# Substitutions in a nanobody against a STAS/SEC14 domain protein

The target is a STAS/SEC14 domain-containing protein from Nitriliruptor sp.

Target sequence: MEGTSMMRRLEKSHDKVIGYSLSGEVTDDEYTQLASELRDEIAKHDAIRVLFRLSDLKLSSFFTALDERLSFLRENRDDVERVAVVTDDTATQLLSKAAQAGPVELQTFSSDDESKAWAWLE

Starting nanobody, numbered sequentially along the chain: QVQLQESGGGLVQAGSSLRLACAATGSISSLASLGWYRQAPGKQRGMVAIILGRTYAVYADSVKGRFTISRDNAKNTVYLQMNSLKPEDTATYYCHAVKLIESPYTNDVEQYWGQGTQVTVSS

Backbone model:
Amino acid sequence: MEGTSMMRRLEKSHDKVIGYSLSGEVTDDEYTQLASELRDEIAKHDAIRVLFRLSDLKLSSFFTALDERLSFLRENRDDVERVAVVTDDTATQLLSKAAQAGPVELQTFSSDDESKAWAWLE
Amino acid sequence: QVQLQESGGGLVQAGSSLRLACAATGSISSLASLGWYRQAPGKQRGMVAIILGRTYAVYADSVKGRFTISRDNAKNTVYLQMNSLKPEDTATYYCHAVKLIESPYTNDVEQYWGQGTQVTVSS
Repeated sequence: MEGTSMMRRLEKSHDKVIGYSLSGEVTDDEYTQLASELRDEIAKHDAIRVLFRLSDLKLSSFFTALDERLSFLRENRDDVERVAVVTDDTATQLLSKAAQAGPVELQTFSSDDESKAWAWLE
Repeated sequence: QVQLQESGGGLVQAGSSLRLACAATGSISSLASLGWYRQAPGKQRGMVAIILGRTYAVYADSVKGRFTISRDNAKNTVYLQMNSLKPEDTATYYCHAVKLIESPYTNDVEQYWGQGTQVTVSS
């Protein structure tokens, strides 16, 4: 638990519905920690549903980690039932909408619609 | 600026294979995606296959299992291997790239399109 972390677990997380906030420049170590936390949640619940809230996320250095993250989710698609991406940024909206054609059920929401994203994951 | 140069289209019989190539040149160090869309007469342009980042391939349902996208990152070239072609695959195929433009305020994108290459599949 870090006061200035670029990655933070959201307090609305409950049961198999897990939320994370990603902002700024997410490091490789933070990506590794995220993967470890998701594996732990899968172990606890057999299957999970995840929300990613993206705010001011810098994509230039993070995109490769996001790409590898999507591959991780594809490889564990039996254990990740739904992914909600909450973002107002045009670049992240475009990329997450492209990822909707991937093997994991994924939807993109604006920040004004975050409550709908949580409801969709319930 | 990004330039996209396509090759490999043609007229083939159903059941045949074709391989498309698209070379990306110019300011290509920050490409977020590179791939293929297609547009048949009277239809909207639709995604066929793209690579997000360096390795994450996604496919339209209609081509899954028959088409394979690959990327040579050293050459910044993407290939579309199209097997078991059907008349429904007849379209103009467009290379598409998304470049991330990082600014102090937002992540912006620039999108680039190739000129298109015709693929015609006869029965």

All structures and binding outcomes here are computed predictions, and none has been checked by experiment.

## Design 1: Val58Leu

Val58Leu is predicted to leave the starting nanobody about as potent as before. In CDR2, valine rests against target Ala101 and Gly102, while the longer leucine meets Ala98 and Ala101. One small nonpolar contact apparently replaces another, and the starting sequence remains the parent.

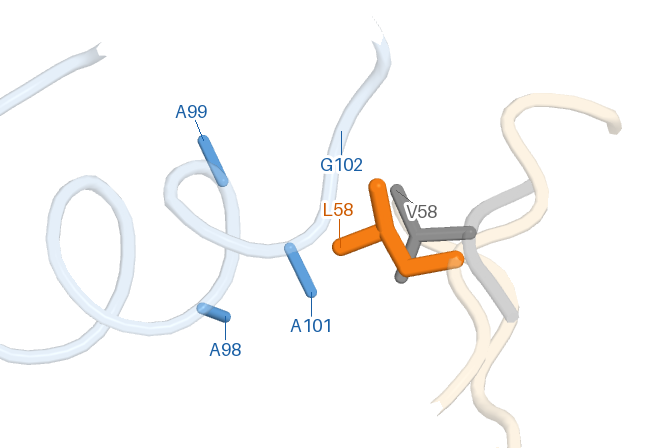
Val58Leu near target Ala98, Ala101 and Gly102, with the old side chain gray, the new one orange and target residues blue. Throughout, dashed lines are the polar contacts of just the one model drawn; the discussion ignores those that don't recur across predictions.

## Design 2: Tyr56Leu and Ser103Lys

With Tyr56Leu and Ser103Lys, the predicted binding outlook is negative. The parent's Tyr56, in CDR2, lies against target Leu70, Arg74 and Pro103, while its Ser103, in CDR3, has no lasting contact. The variant cannot be placed reliably and is dropped. Losing the broad aromatic ring is a plausible cause, although the lysine may contribute.

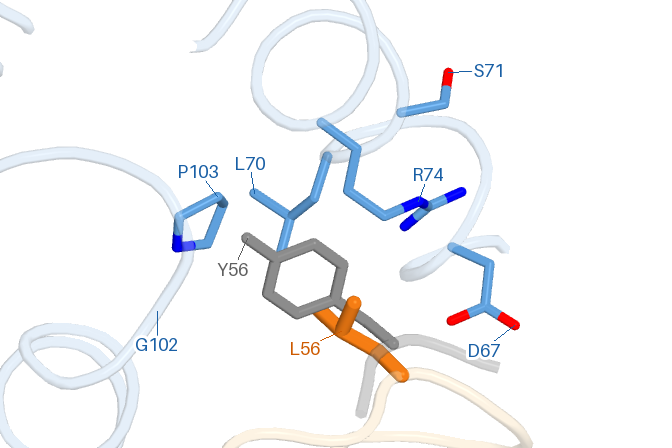
Tyr56Leu near target Leu70, Arg74 and Pro103.

## Design 3: Val98Thr

Calculations indicate that Val98Thr is neutral toward complex formation. This CDR3 valine touches target Leu94, and the similarly shaped but more polar threonine gives up that contact. It seems to matter little, and the parent stays.

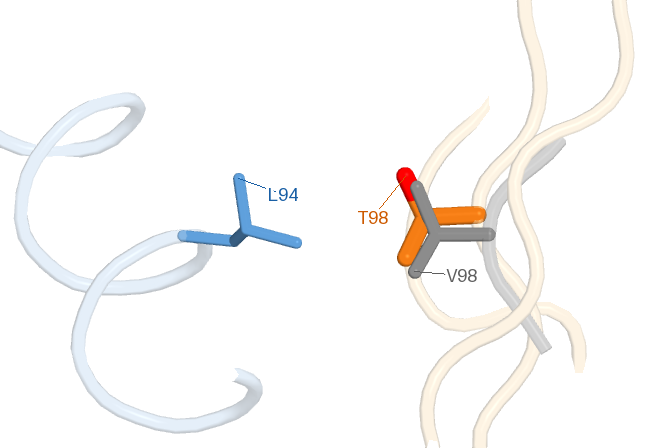
Val98Thr beside target Leu94.

## Design 4: Tyr59Leu, Val98Ile, Leu100Met and Thr106Asp

The variant with Tyr59Leu, Val98Ile, Leu100Met and Thr106Asp is expected to keep roughly the parent's affinity. Binder position 59 only grazes target Ala101 either way. Ile98 adds target Leu95 to its Leu94 contact, and Met100 trades target Ser60 and Phe63 for Phe62, Ala91 and Leu95. Asp106 hydrogen-bonds to target Thr90 but sits near the like-charged Asp89. Gains and costs may cancel, and nothing is carried forward.

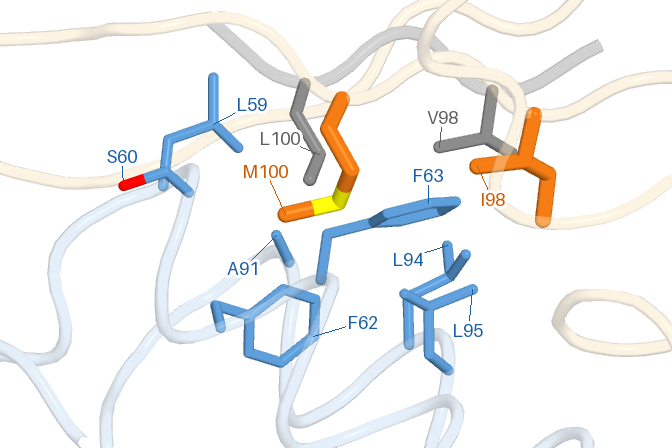
Leu100Met and Val98Ile near target Leu59, Phe63, Leu94 and Leu95.

## Design 5: Thr106Asn and Asp108Thr

When Thr106Asn and Asp108Thr enter the parent, predicted binding improves. Neither original CDR3 residue holds a stable contact. Now Asn106 hydrogen-bonds to the backbone and side chain of target Thr90, and Thr108 leans against the same residue. Neutral polar groups plausibly suit this spot beside the target's acidic Asp88 and Asp89. The pair shares the credit, and this design becomes the parent.

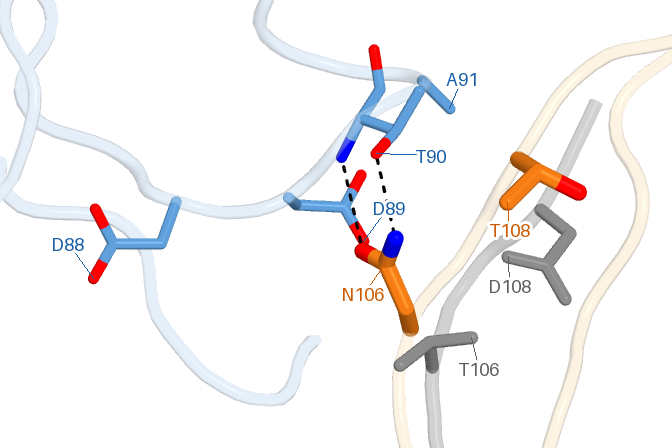
Thr106Asn and Asp108Thr near target Asp89, Thr90 and Ala91.

## Design 6: Val58Leu

Val58Leu, tried on the new parent, is predicted to reduce binding sharply. Valine still touches target Ala101 and Gly102, but the leucine variant yields no dependable model of the complex. The contacts do not explain the difference from design 1. The parent keeps valine.

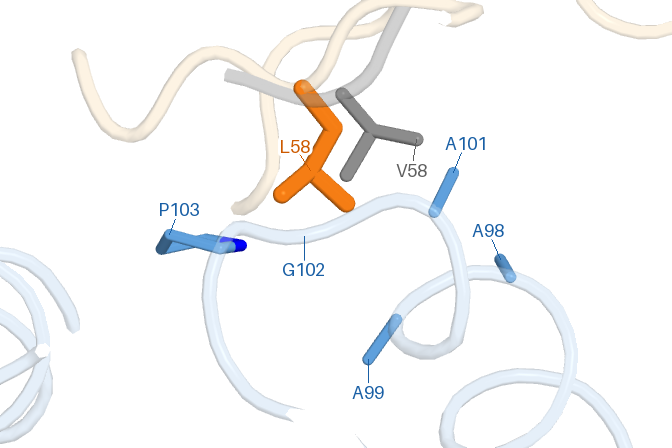
Val58Leu near target Ala98, Ala101, Gly102 and Pro103.

## Design 7: Ser33Leu, Ile50Gln, Arg54His and Ala57Pro

Together, Ser33Leu, Ile50Gln, Arg54His and Ala57Pro render the binder more potent in the predictions. In CDR1, Leu33 brushes target Leu94, Leu95 and Ala98, where serine had no regular partner. In CDR2, His54 gives up arginine's contact with target Phe63, keeps the backbone hydrogen bond to Asp67 and adds a side-chain bond to it.

Gln50 skims target Ala98 as isoleucine did, and position 57 shifts its faint contact from target Gly102 and Pro103 to Arg74. The added hydrogen bond and nonpolar surface may both help, but no substitution is isolated. All four pass into the new parent.

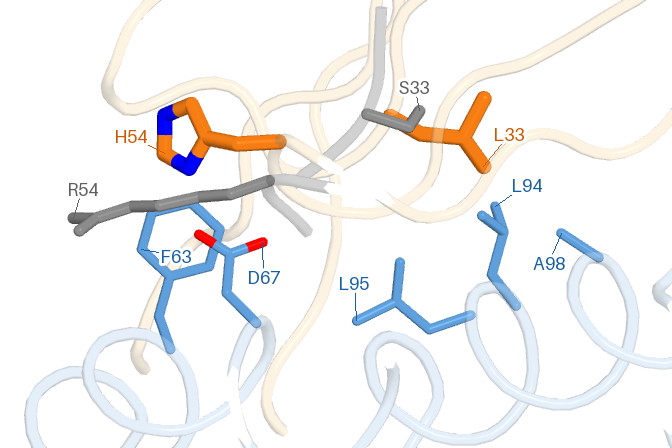
Arg54His and Ser33Leu near target Phe63, Asp67, Leu95 and Ala98.

## Design 8: Gly53Arg

For Gly53Arg, the computed binding outlook is strongly negative. This CDR2 glycine sits in light contact with target Leu66, Asp67 and Leu70, and with arginine no trustworthy complex emerges. A long, charged side chain may fit poorly on this partly hydrophobic helix surface, even with an aspartate nearby. Glycine stays.

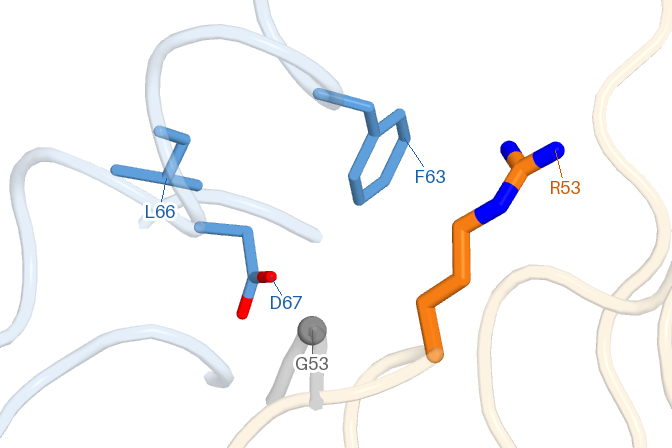
Gly53Arg near target Phe63, Leu66 and Asp67.

## Design 9: Asn107Gln

Calculations indicate that Asn107Gln strongly disfavors complex formation. The parent's Asn107, in CDR3, hydrogen-bonds to target Asp89 and the Leu57 backbone, and pairs its own backbone with those of Thr90 and Ala91. Glutamine bonds to the backbones of target Leu57 and Leu59 but loses the links to Asp89, Thr90 and Ala91. The neighboring Asn106 also loses its bond to the Thr90 backbone. One extra methylene seems enough to upset the network, so asparagine is retained.

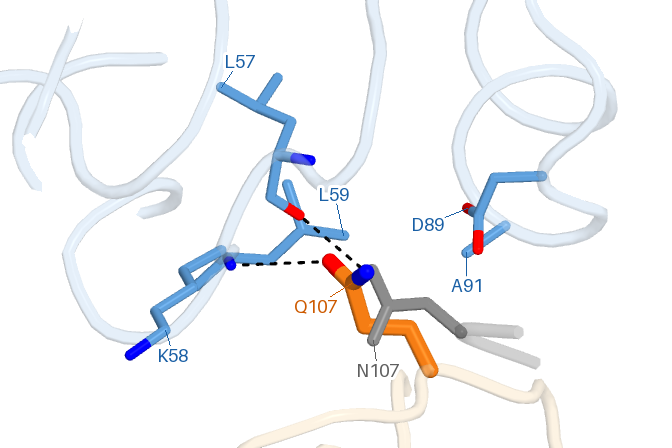
Asn107Gln among target Leu57, Lys58, Leu59, Asp89 and Ala91.

## Design 10: Leu52Met and Tyr56Leu

The variant with Leu52Met and Tyr56Leu is expected to lose much of its affinity. In the parent's CDR2, Leu52 covers target Ala98 and Ala99, and Tyr56 spans Leu70, Arg74, Gly102 and Pro103. The variant finds no convincing placement and is discarded. As in design 2, suspicion falls on the missing ring, but again it is not the only change.

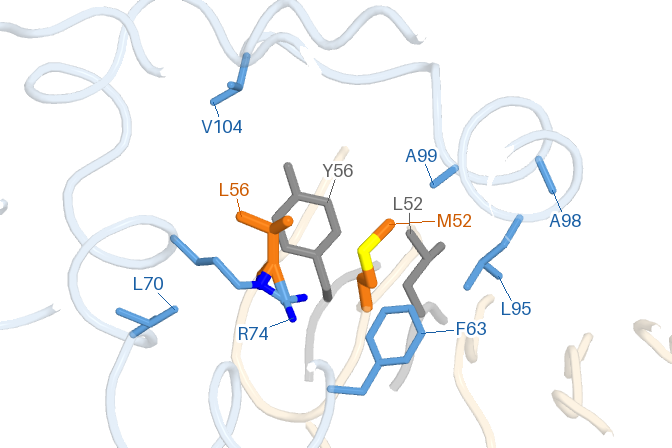
Tyr56Leu and Leu52Met near target Leu70, Arg74, Ala98 and Ala99.

## Design 11: Gly53Tyr and Tyr56Trp

When Gly53Tyr and Tyr56Trp are introduced, predicted binding holds about steady. Tyr53 reaches target Ser60 and Phe63. Trp56 keeps target Arg74, exchanges its other partners for Leu66, Asp67 and Ala99, and makes a backbone hydrogen bond to Asp67, while binder His54 loses a bond to that aspartate. Position 53 can therefore take bulk in this pairing, so size alone is unlikely to explain design 8. The parent is unchanged.

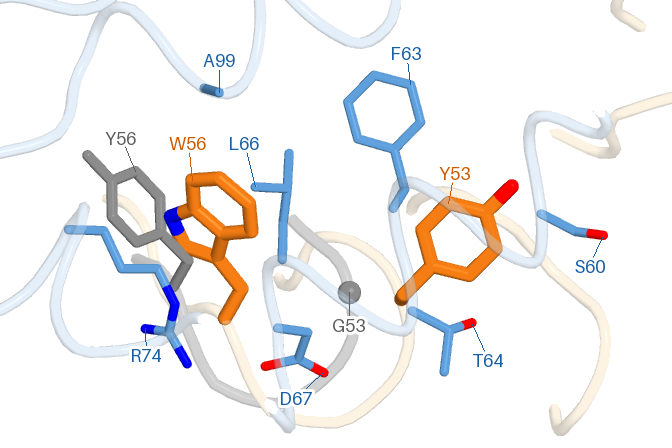
Tyr56Trp and Gly53Tyr near target Ser60, Phe63, Asp67 and Arg74.

## Design 12: Asn106Thr

Asn106Thr, a return to the starting residue, is predicted to reduce binding. Asparagine's hydrogen bonds to target Thr90 vanish, and the shorter threonine merely grazes Asp89. Binder Asn107 also loses its backbone pairing with Thr90, and binder Glu102 lets go of target Leu59. Asn106 appears to steady the surrounding loop, and it stays.

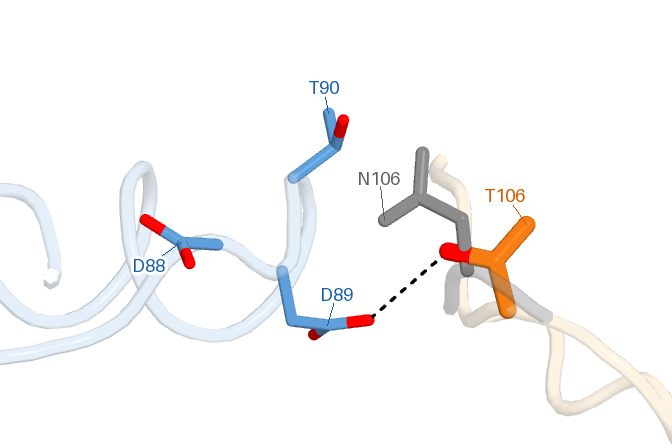
Asn106Thr beside target Asp88, Asp89 and Thr90.

## Design 13: Thr108Asp

Thr108Asp, the other reversal of design 5, renders the binder neither more nor less potent in the model. Both residues only skim target Thr90 and Ala91. Together with design 12, this suggests that Asn106 supplied most of the earlier gain. The parent keeps Thr108.

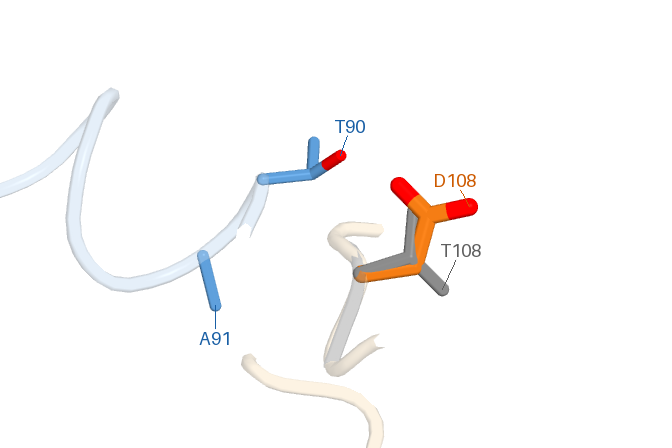
Thr108Asp beside target Thr90 and Ala91.

## Design 14: Ser30Asn, Leu52Thr, Gly53Ala and Thr108Ala

With Ser30Asn, Leu52Thr, Gly53Ala and Thr108Ala, the predicted binding outlook is very poor. The parent's Ser30 (CDR1), Gly53 and Thr108 touch the target only lightly, whereas Leu52 sits firmly on target Ala98 and Ala99. A smaller, polar threonine could weaken that patch, but the variant gives no reliable complex and blame cannot be assigned. It is set aside.

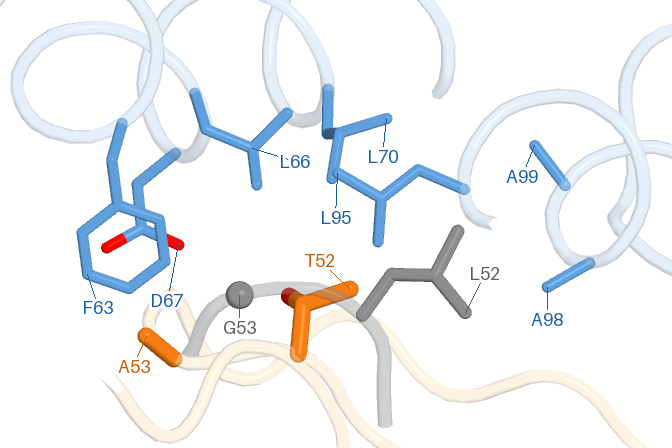
Leu52Thr and Gly53Ala, laid onto the parent's pose, near target Leu66, Leu70, Ala98 and Ala99.

## Design 15: Val58Leu

Calculations indicate that Val58Leu favors complex formation in the current parent. Leucine trades target Gly102 for Ala98 and Ala99 while keeping Ala101. Around it, binder Tyr59 pairs its backbone with that of Ala101, Leu52 moves from target Ala98 to Leu95, and His54 gains target Phe63. Given designs 1 and 6, leucine's value evidently depends on its surroundings, perhaps on the substitutions from design 7. This design becomes the parent.

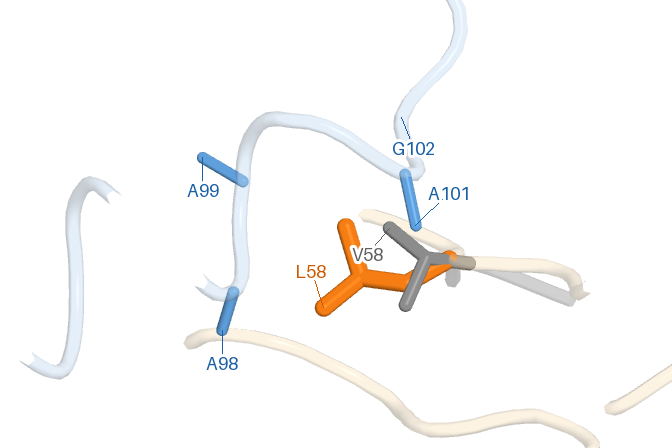
Val58Leu near target Ala98, Ala99, Ala101 and Gly102.

## Design 16: Tyr56Ile, Leu58Asn, Leu100Phe and Glu102Trp

The variant with Tyr56Ile, Leu58Asn, Leu100Phe and Glu102Trp is expected to lose affinity heavily. In CDR2, it removes the ring against target Leu70, Arg74 and Pro103 and makes the contact with the target's alanines polar. In CDR3, it enlarges Leu100, which fits against target Leu59, Phe63 and Leu95, and replaces Glu102, which hydrogen-bonds to the Leu59 backbone. No credible complex forms in the model, and any of these changes could be responsible. The parent stands.

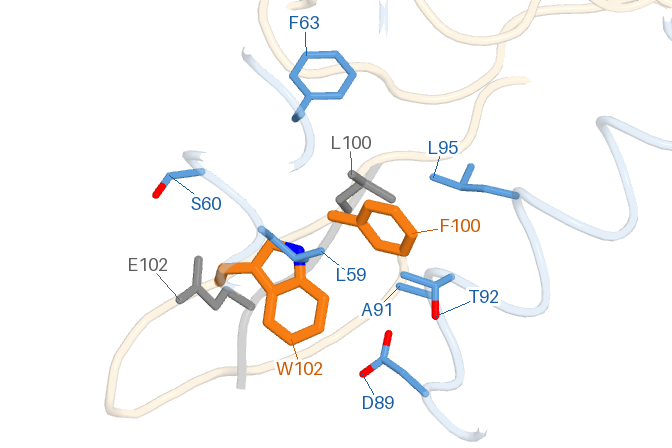
Leu100Phe and Glu102Trp, laid onto the parent's pose, near target Leu59, Phe63 and Leu95.

## What the predictions favor

Design 15 is the best overall, carrying Ser33Leu, Ile50Gln, Arg54His, Ala57Pro, Val58Leu, Thr106Asn and Asp108Thr. It is predicted to bind far better than the starting nanobody, with moderate confidence in the modelled interface.

Final sequence: QVQLQESGGGLVQAGSSLRLACAATGSISSLALLGWYRQAPGKQRGMVAQILGHTYPLYADSVKGRFTISRDNAKNTVYLQMNSLKPEDTATYYCHAVKLIESPYNNTVEQYWGQGTQVTVSS

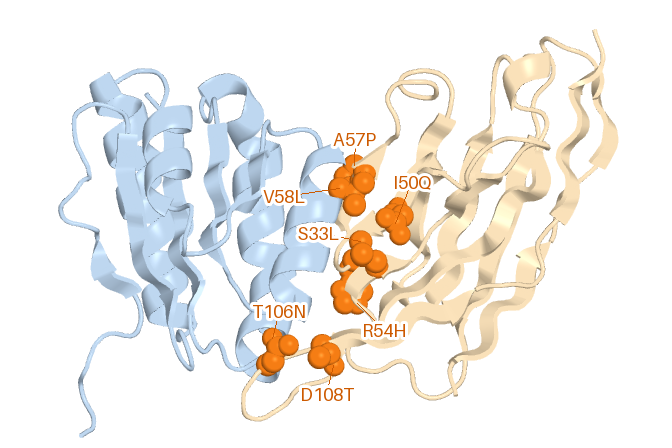
The final complex, with the target pale blue, the binder pale orange and side chains that differ from the start as orange spheres.

The predictions favor nonpolar side chains across the target's helices. Binder Ala32, Leu33, Leu52 and Leu100 cover the patch formed by target Leu59, Phe63, Leu70, Leu95, Ala98 and Ala99. Leucine at binder position 58 extends this cover to Ala101, though only in a suitable background. An aromatic residue seems preferred at position 56, against target Arg74: every aliphatic replacement fares worse, although always alongside other substitutions.

The polar contacts with the clearest support come from asparagines at binder positions 106 and 107, which bond to target Leu57 and the stretch from Asp89 to Ala91. Binder His54 adds hydrogen bonds to target Asp67, and binder Glu102 and Tyr59 hold the backbones of target Leu59 and Ala101, respectively. Binder positions 98 and 108 tolerate some variation.

The predictions argue against arginine at binder position 53, threonine at 106 and glutamine at 107 and, less conclusively, against replacing Leu52 or removing the ring at 56.